# Reshaping a minibinder against a PHF5-like protein from Giardia

We started with a 91-residue minibinder that presented a set of strands and their neighbouring loops to its target, a PHF5-like protein from Giardia intestinalis. Nothing was measured in a lab: the structures and the effect of every mutation were computed predictions.

The target sequence, possibly one domain of the protein: MNSLQVCRGYTGSFVGHVCSSCEGRCVSCEASERGAASCRVAQICRVCSQRPRRACVLCGLPGTTLAYYCERCVMLEKDRDGCPVRISE

The starting binder: SDNVKIKKMEVIEGPKRKIVEIEFEDGKAINFVLRRDGKLVVYAEDKRNGILPKEVFRADKDGIEVNVENIFLLSPEQLKIALEKAREILQ

This is the structural model for those sequences.
């Protein structure tokens, strides 16, 4: 079973990453439309920050670039309510 | 009629906020952001016309504050739906 849930743990100073195939996608709404990658760097909880190889917030593959929230999600306060890391099983 | 047909509804529950989104078939979307202190802030956007989210009203158990510059982003029917949903969330 591959039910993905979102962590929602308290975030601090740790930043998230995304893999190359998820680059440019907002970690909340997953849209890749213009402006998304640069609006606000996504923070993750301490537990998720300890995953190996800077695992991608969205898919868990090794991370290559910083994770971001898009402008829409920042305006909607979706960027400040818990760790966005997707958790399987 | 598309302005009252719901395309999707999502709920996000995090440690500090509950956020409910209603998207209509006409491309309007409403986001209800319930903060821990019981204050609800309601945003509207028009995805079809590229209008980013704007606050349309705030509410709590004591009353409603309307943002008069932005309230007309929602049709009267959509505003009625938003007010009914806000009351439901604040119960």
């Amino acid at each position: 079973m591959n039910s993905l849930q979102v962590c929602r743990g308290y975030t601090g100073s740790f930043v998230g990453h995304v893999c190359s195939s998820c680059e440019g996608r907002c970690v909340s709404c997953e849209a890749s439309e213009r402006g998304a990658a640069s609006c606000r760097v996504a923070q993750i909880c301490r537990v998720c920050s300890q995953r190996p190889r800077r695992a991608c917030v969205l898919c868990g593959l090794p991370g290559t670039t910083l994770a971001y929230y898009c402008e829409r999600c920042v305006m909607l306060e979706k960027d400040r309510d818990g760790c966005p890391v997707r958790i399987s099983e | 009629s598309d302005n009252v047909k719901i395309k999707k509804m999502e709920v996000i529950e995090g440690p500090k906020r509950k956020i409910v989104e209603i998207e209509f078939e006409d491309g309007k979307a409403i986001n209800f952001v319930l903060r821990r202190d019981g204050k609800l802030v309601v945003y509207a956007e028009d995805k079809r016309n590229g209008i980013l989210p704007k606050e349309v009203f705030r509410a709590d158990k004591d009353g409603i504050e309307v943002n008069v510059e932005n309230i007309f982003l929602l049709s009267p029917e959509q505003l009625k739906i938003a007010l009914e949903k806000a009351r439901e969330i604040l119960q």

The site combined a helical patch of the target, around R72, M75 and L76, with loops carrying R8 and Y10 and the highly charged E77, K78, R80 and D81. At the helical patch, the binder's L52 and P53 lay against M75, while its E21 and E45 formed salt bridges with R72. The binder's strands met L76, E77 and K78, and its loop from G14 to K16 reached toward R8, Y10 and D81.

Each trial made one mutation in the running best, which at first was this starting design.

## 1. R17L

With R17L in place, the binder was predicted to bind far worse. Its R17, on the second strand, had formed a salt bridge with the target's E77 and hydrogen bonds involving the backbone at R80 and D81, despite lying near the like charge of R80. The leucine variant had no reliable pose. Leucine cannot pair with an acid, so the design may have depended on that salt bridge. We kept the starting design.

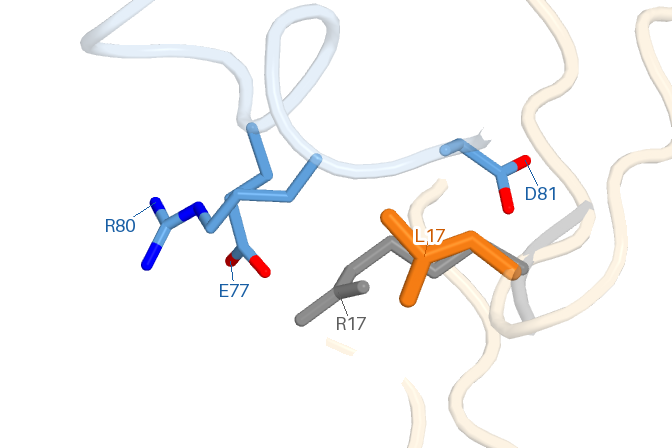
R17L beside the target's E77, R80 and D81, with the old side chain in gray, the new one in orange and target residues in blue. Dashes in these pictures mark polar contacts in a single prediction; the text follows the consensus of the predictions, so the two can differ.

## 2. N31E

The computed effect of N31E on binding was strongly negative. On the binder's third strand, N31 had rested against the target's L76 and hydrogen-bonded to K78. Glutamate might seem a natural partner for that lysine, but the complex could no longer be modelled with confidence. Perhaps a longer, charged side chain was costly to bury against a leucine. The asparagine stayed.

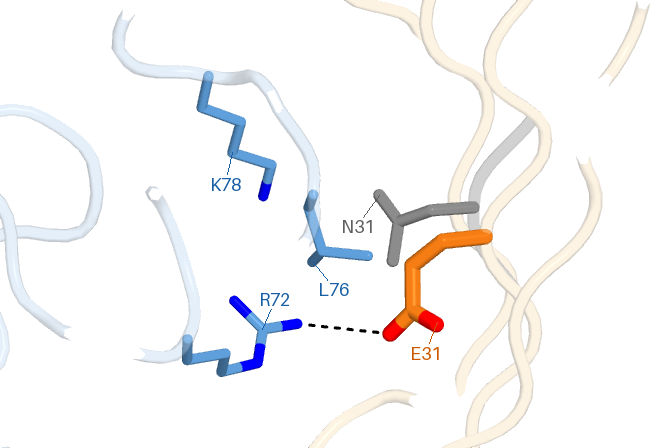
N31E with the target's R72, L76 and K78.

## 3. K16F

Next came K16F, which gave a tighter predicted binder than the running best. In the binder's loop, K16 had leaned on the target's Y10 and made a backbone hydrogen bond to D81. Phenylalanine preserved both and also packed against D81. An aromatic ring probably offered a better surface to the tyrosine than a flexible lysine did. The gain came even though the binder's I12 and E21 lost contact with the target's K78, and its P15 left G82. This became the running best.

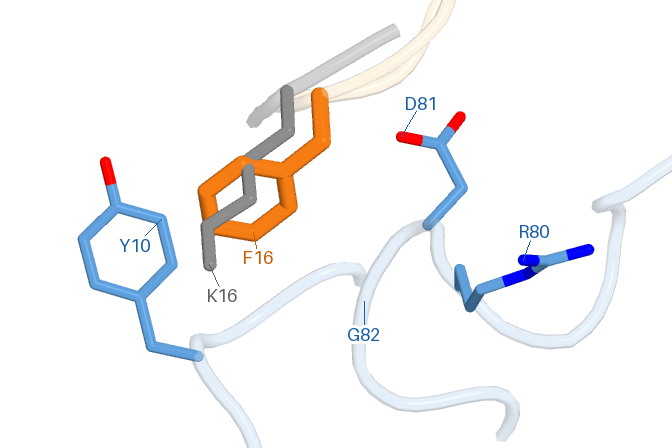
K16F among the target's Y10, R80, D81 and G82.

## 4. R17L

Under R17L, now alongside F16, the modelled interaction was heavily disfavoured. The binder's R17 had still been paired with the target's E77 and in contact with D81, and without it no convincing pose emerged. The phenylalanine next door apparently could not make up for the arginine, so we stayed with K16F alone.

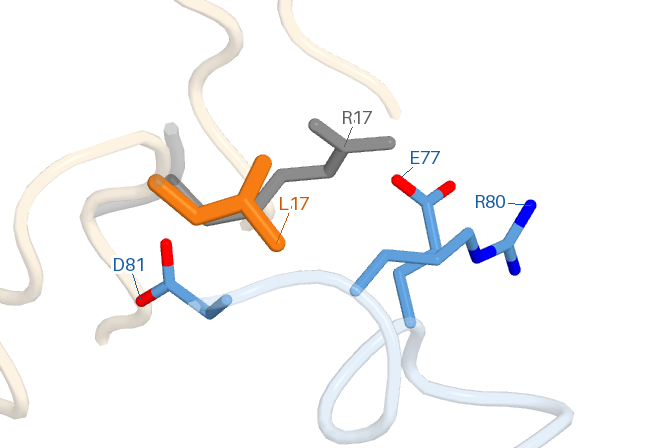
R17L laid onto the earlier design's pose, near the target's E77, R80 and D81.

## 5. I19V

One would expect the I19V variant to bind more weakly than the running best. The binder's I19, on the second strand, had packed against the target's K78, whereas valine, one carbon smaller, only grazed K78 and D81. This suggested that the position needed reach.

The nearby contacts also rearranged. The binder's I12 picked up the target's R8 and D81, its P15 exchanged those residues for G82, and its G14 lost a backbone hydrogen bond to D81. Valine was not kept.

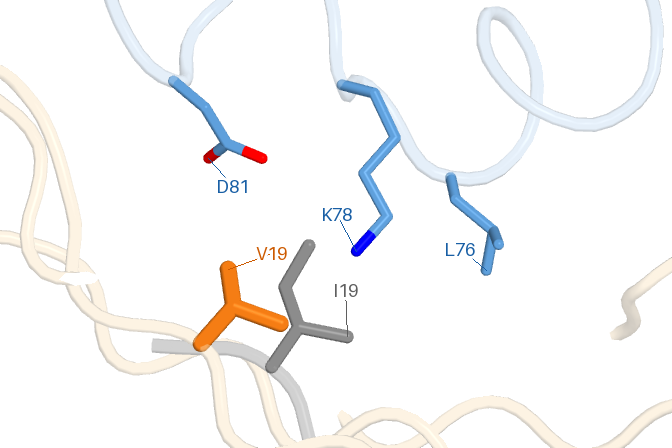
I19V facing the target's L76, K78 and D81.

## 6. P53N

Carrying P53N, the binder plausibly bound far worse, according to the prediction. Its loop residue P53 had nestled against R72, M75 and L76 on the target's helical patch, and the asparagine variant found no dependable placement. Proline supplies a compact nonpolar ring and restrains the backbone. A more flexible, polar residue gives up both, and either loss could have mattered. We retained the proline.

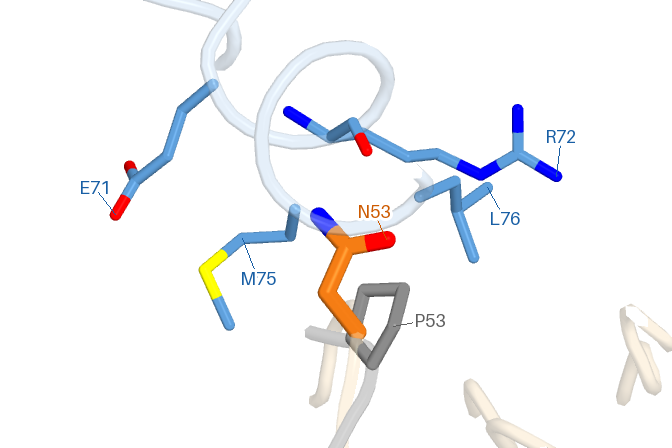
P53N at the target's E71, R72, M75 and L76.

## 7. P15W

The predicted effect of P15W was a large loss of binding. In the binder's loop, P15 had touched the target's R8 and D81, and tryptophan kept only R8. The binder's R17 also shifted, losing its backbone hydrogen bond to D81 while gaining a salt bridge there and a hydrogen bond to the backbone of E77. These exchanges did not obviously account for so large a drop, though proline may have been holding the loop in a useful shape. The mutation was discarded.

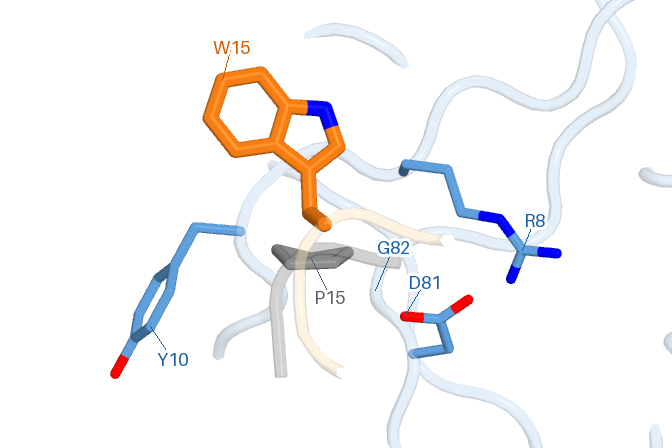
P15W with the target's R8, Y10, D81 and G82.

## 8. L52Y

We then evaluated L52Y, and the result was a much looser predicted binder. The binder's loop residue L52 had lain against the target's E71, R72 and M75. Tyrosine held on to E71 and M75 but lost R72, while farther away the binder's F16 gained contact with G82. That modest change explained little of the penalty. Possibly a broad ring with a polar tip fitted this surface less well than leucine, which stayed.

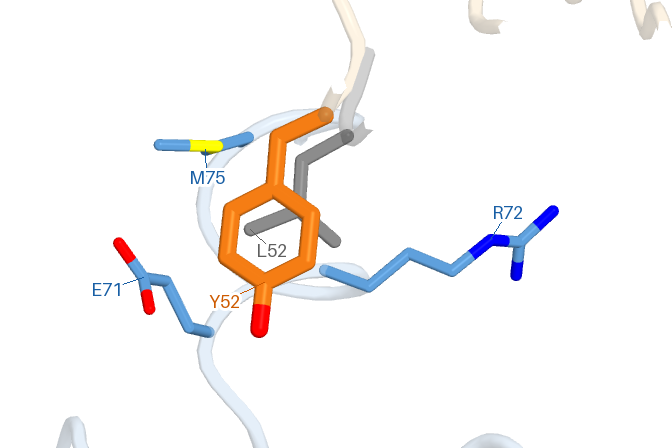
L52Y against the target's E71, R72 and M75.

## 9. R17K

With R17K, the computed interaction was disfavoured. Lysine kept the positive charge and the backbone hydrogen bond to the target's D81. It also packed on E77 and D81 and hydrogen-bonded to the backbone of E77 and R80, but the salt bridge with E77 was gone. Although the binder's E21 regained its salt bridge with K78, the running best stood.

Lysine fared less badly than leucine had. In this setting, positive charge seemed to help, with arginine's longer, forked end better placed to use it.

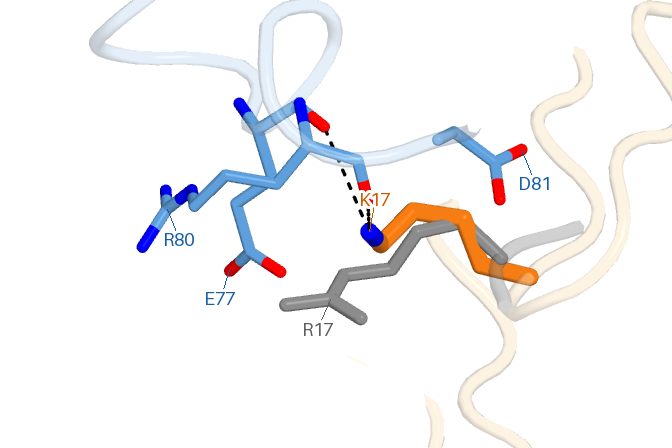
R17K near the target's E77, R80 and D81.

## 10. P15E

The P15E variant was expected to bind more weakly than the running best. Glutamate made a backbone hydrogen bond to the target's D81, but it gave up proline's packing on R8 and D81 and formed no salt bridge with R8. The binder's R17 also stopped packing on D81. Both a bulky aromatic and an acid had now done worse here, consistent with a role for proline's compact, rigid ring. P15 remained.

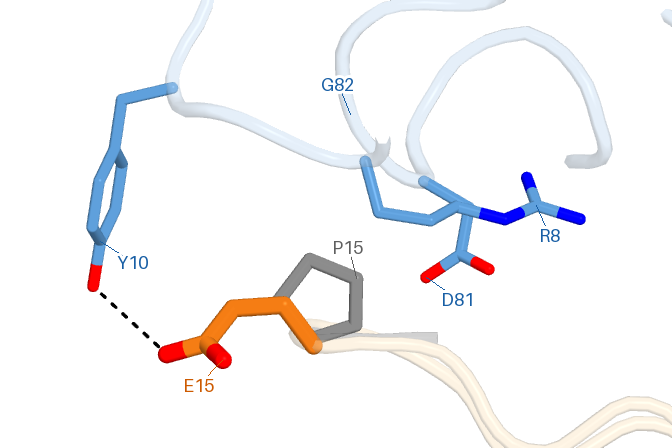
P15E beside the target's R8, Y10, D81 and G82.

## 11. R17I

With R17I in place, predicted binding was far worse. Isoleucine generally suits a strand, but it could not replace the arginine's salt bridge with the target's E77, and no trustworthy pose was found. Its likeness to leucine in outcome pointed to the missing charge more than to the shape of the side chain. We kept the arginine.

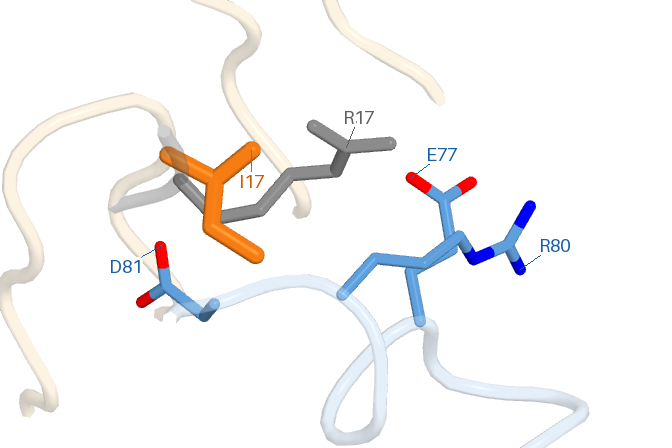
R17I superimposed on the earlier design's pose, with the target's E77, R80 and D81.

## 12. E13K

The modelled effect of E13K was about neutral. On the binder's first strand, E13 had only brushed the target's D81. Lysine was similarly marginal toward R8 and D81, and the binder's P15 picked up G82. Reversing a charge probably mattered little because neither side chain properly engaged the target. The running best was unchanged.

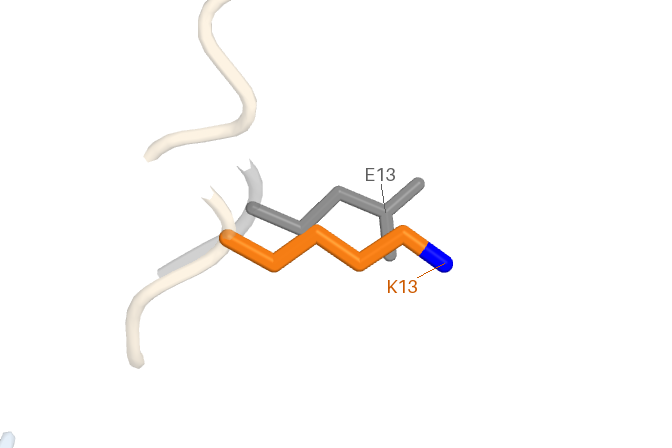
E13K in the binder, with no target residue close enough to be drawn.

## 13. I19R

Next was I19R, which produced a far tighter predicted binder than the running best. Isoleucine had simply packed against the target's K78. Arginine kept that contact, hydrogen-bonded to the backbone of L76 and E77, and formed a salt bridge with D81. Its long stem could lie along the lysine while its charged tip reached backbone oxygens and an acid.

The binder's I12, G14 and P15 changed contacts just as they had with valine. Since valine had done worse, the arginine's own interactions were the likelier source of the gain. The design with K16F and I19R became the running best.

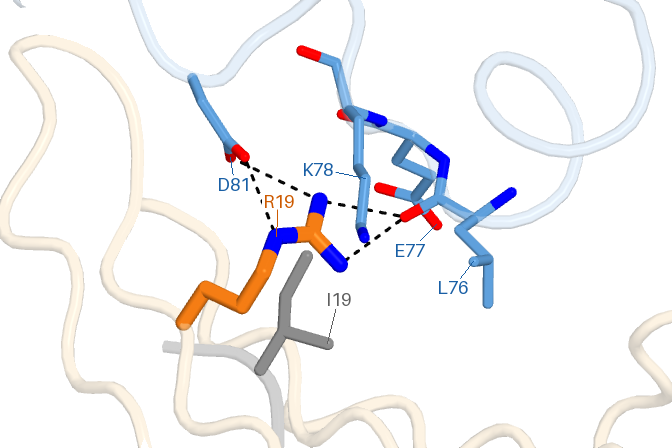
I19R among the target's L76, E77, K78 and D81.

## 14. N3G

Under N3G, the predicted interaction was essentially unaffected. This loop position near the binder's amino terminus made no consistent contact with the target as either asparagine or glycine, so there was presumably little to gain or lose. The mutation was not carried forward.

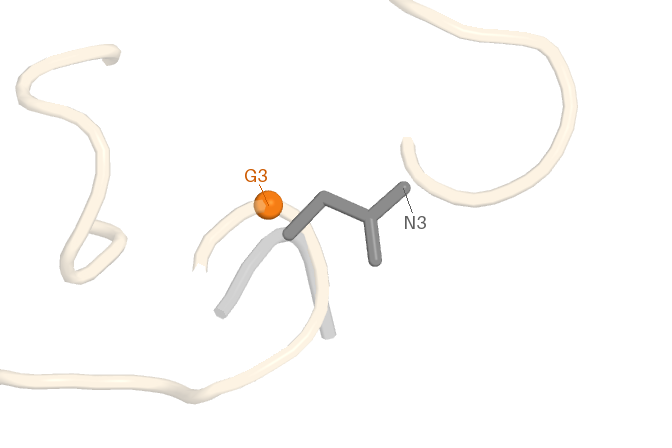
N3G in the binder, with no target residue within drawing range.

## 15. K47Y

One would expect the K47Y variant to bind about as tightly as the running best. The binder's loop residue K47 had sat close to the like charge of the target's R72. Tyrosine removed that pairing, packed against R72 and hydrogen-bonded to it. The contacts looked more favourable, and they did not explain the absence of a gain. We kept the lysine.

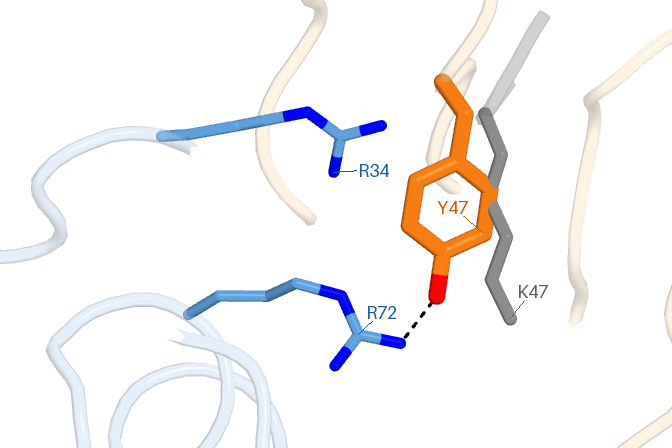
K47Y with the target's R34 and R72.

## 16. R17L

With R17L added to F16 and R19, the binder was predicted to bind better. The binder's R17 had still formed its salt bridge with the target's E77, while pressing against the positively charged R80. Leucine gave up the salt bridge, removed the like-charge pairing and packed on R80 and D81. The binder's F16 also gained contact with R80.

The only difference from trial 4 was I19R, so that mutation had changed the predicted value of this one. Probably R19 now anchored the acidic loop, leaving position 17 free to provide nonpolar packing. We kept the leucine.

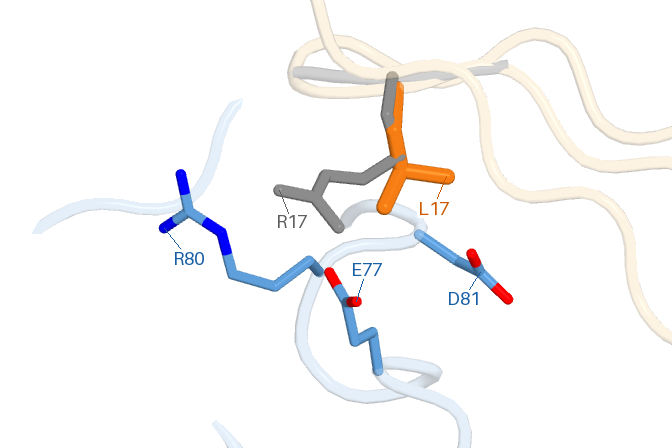
R17L alongside the target's E77, R80 and D81.

## The final design and what the target wants

The best design overall carried K16F, R17L and I19R, and it was predicted to bind far better than the start, with a confidently modelled interface.

Its sequence: SDNVKIKKMEVIEGPFLKRVEIEFEDGKAINFVLRRDGKLVVYAEDKRNGILPKEVFRADKDGIEVNVENIFLLSPEQLKIALEKAREILQ

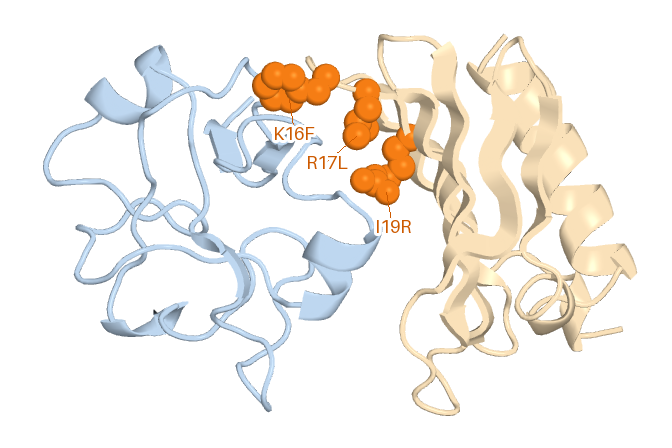
The final complex, with the target in pale blue, the binder in pale orange and the side chains that differ from the start as orange spheres.

Above all, the predictions favoured an arginine anchor in the target's loop around E77 and D81. It served best at binder position 19, where it reached both D81 and the backbone of L76 and E77. With that anchor present, leucine was preferred at 17, against the target's R80 and D81. Without it, position 17 needed its arginine. Phenylalanine was favoured at 16, where it finally lay against the target's Y10, T11 and R80.

At the helical patch, the predictions favoured keeping the binder's nonpolar L52 and P53 against M75 and its neutral N31 against L76. The binder's E21, R35 and E45 formed salt bridges with the target's K78, E77 and R72 respectively, and its Y43 hydrogen-bonded to E77, though none of these was tested by mutation. The changes tried at binder positions 3, 13 and 47 made little difference.

The predictions argued against replacing the binder's prolines at 15 and 53, shortening position 19, or putting an acid at 31 or a tyrosine at 52. They also warned against removing the positive charge at 17 before another side chain was in place to hold the target's acidic loop.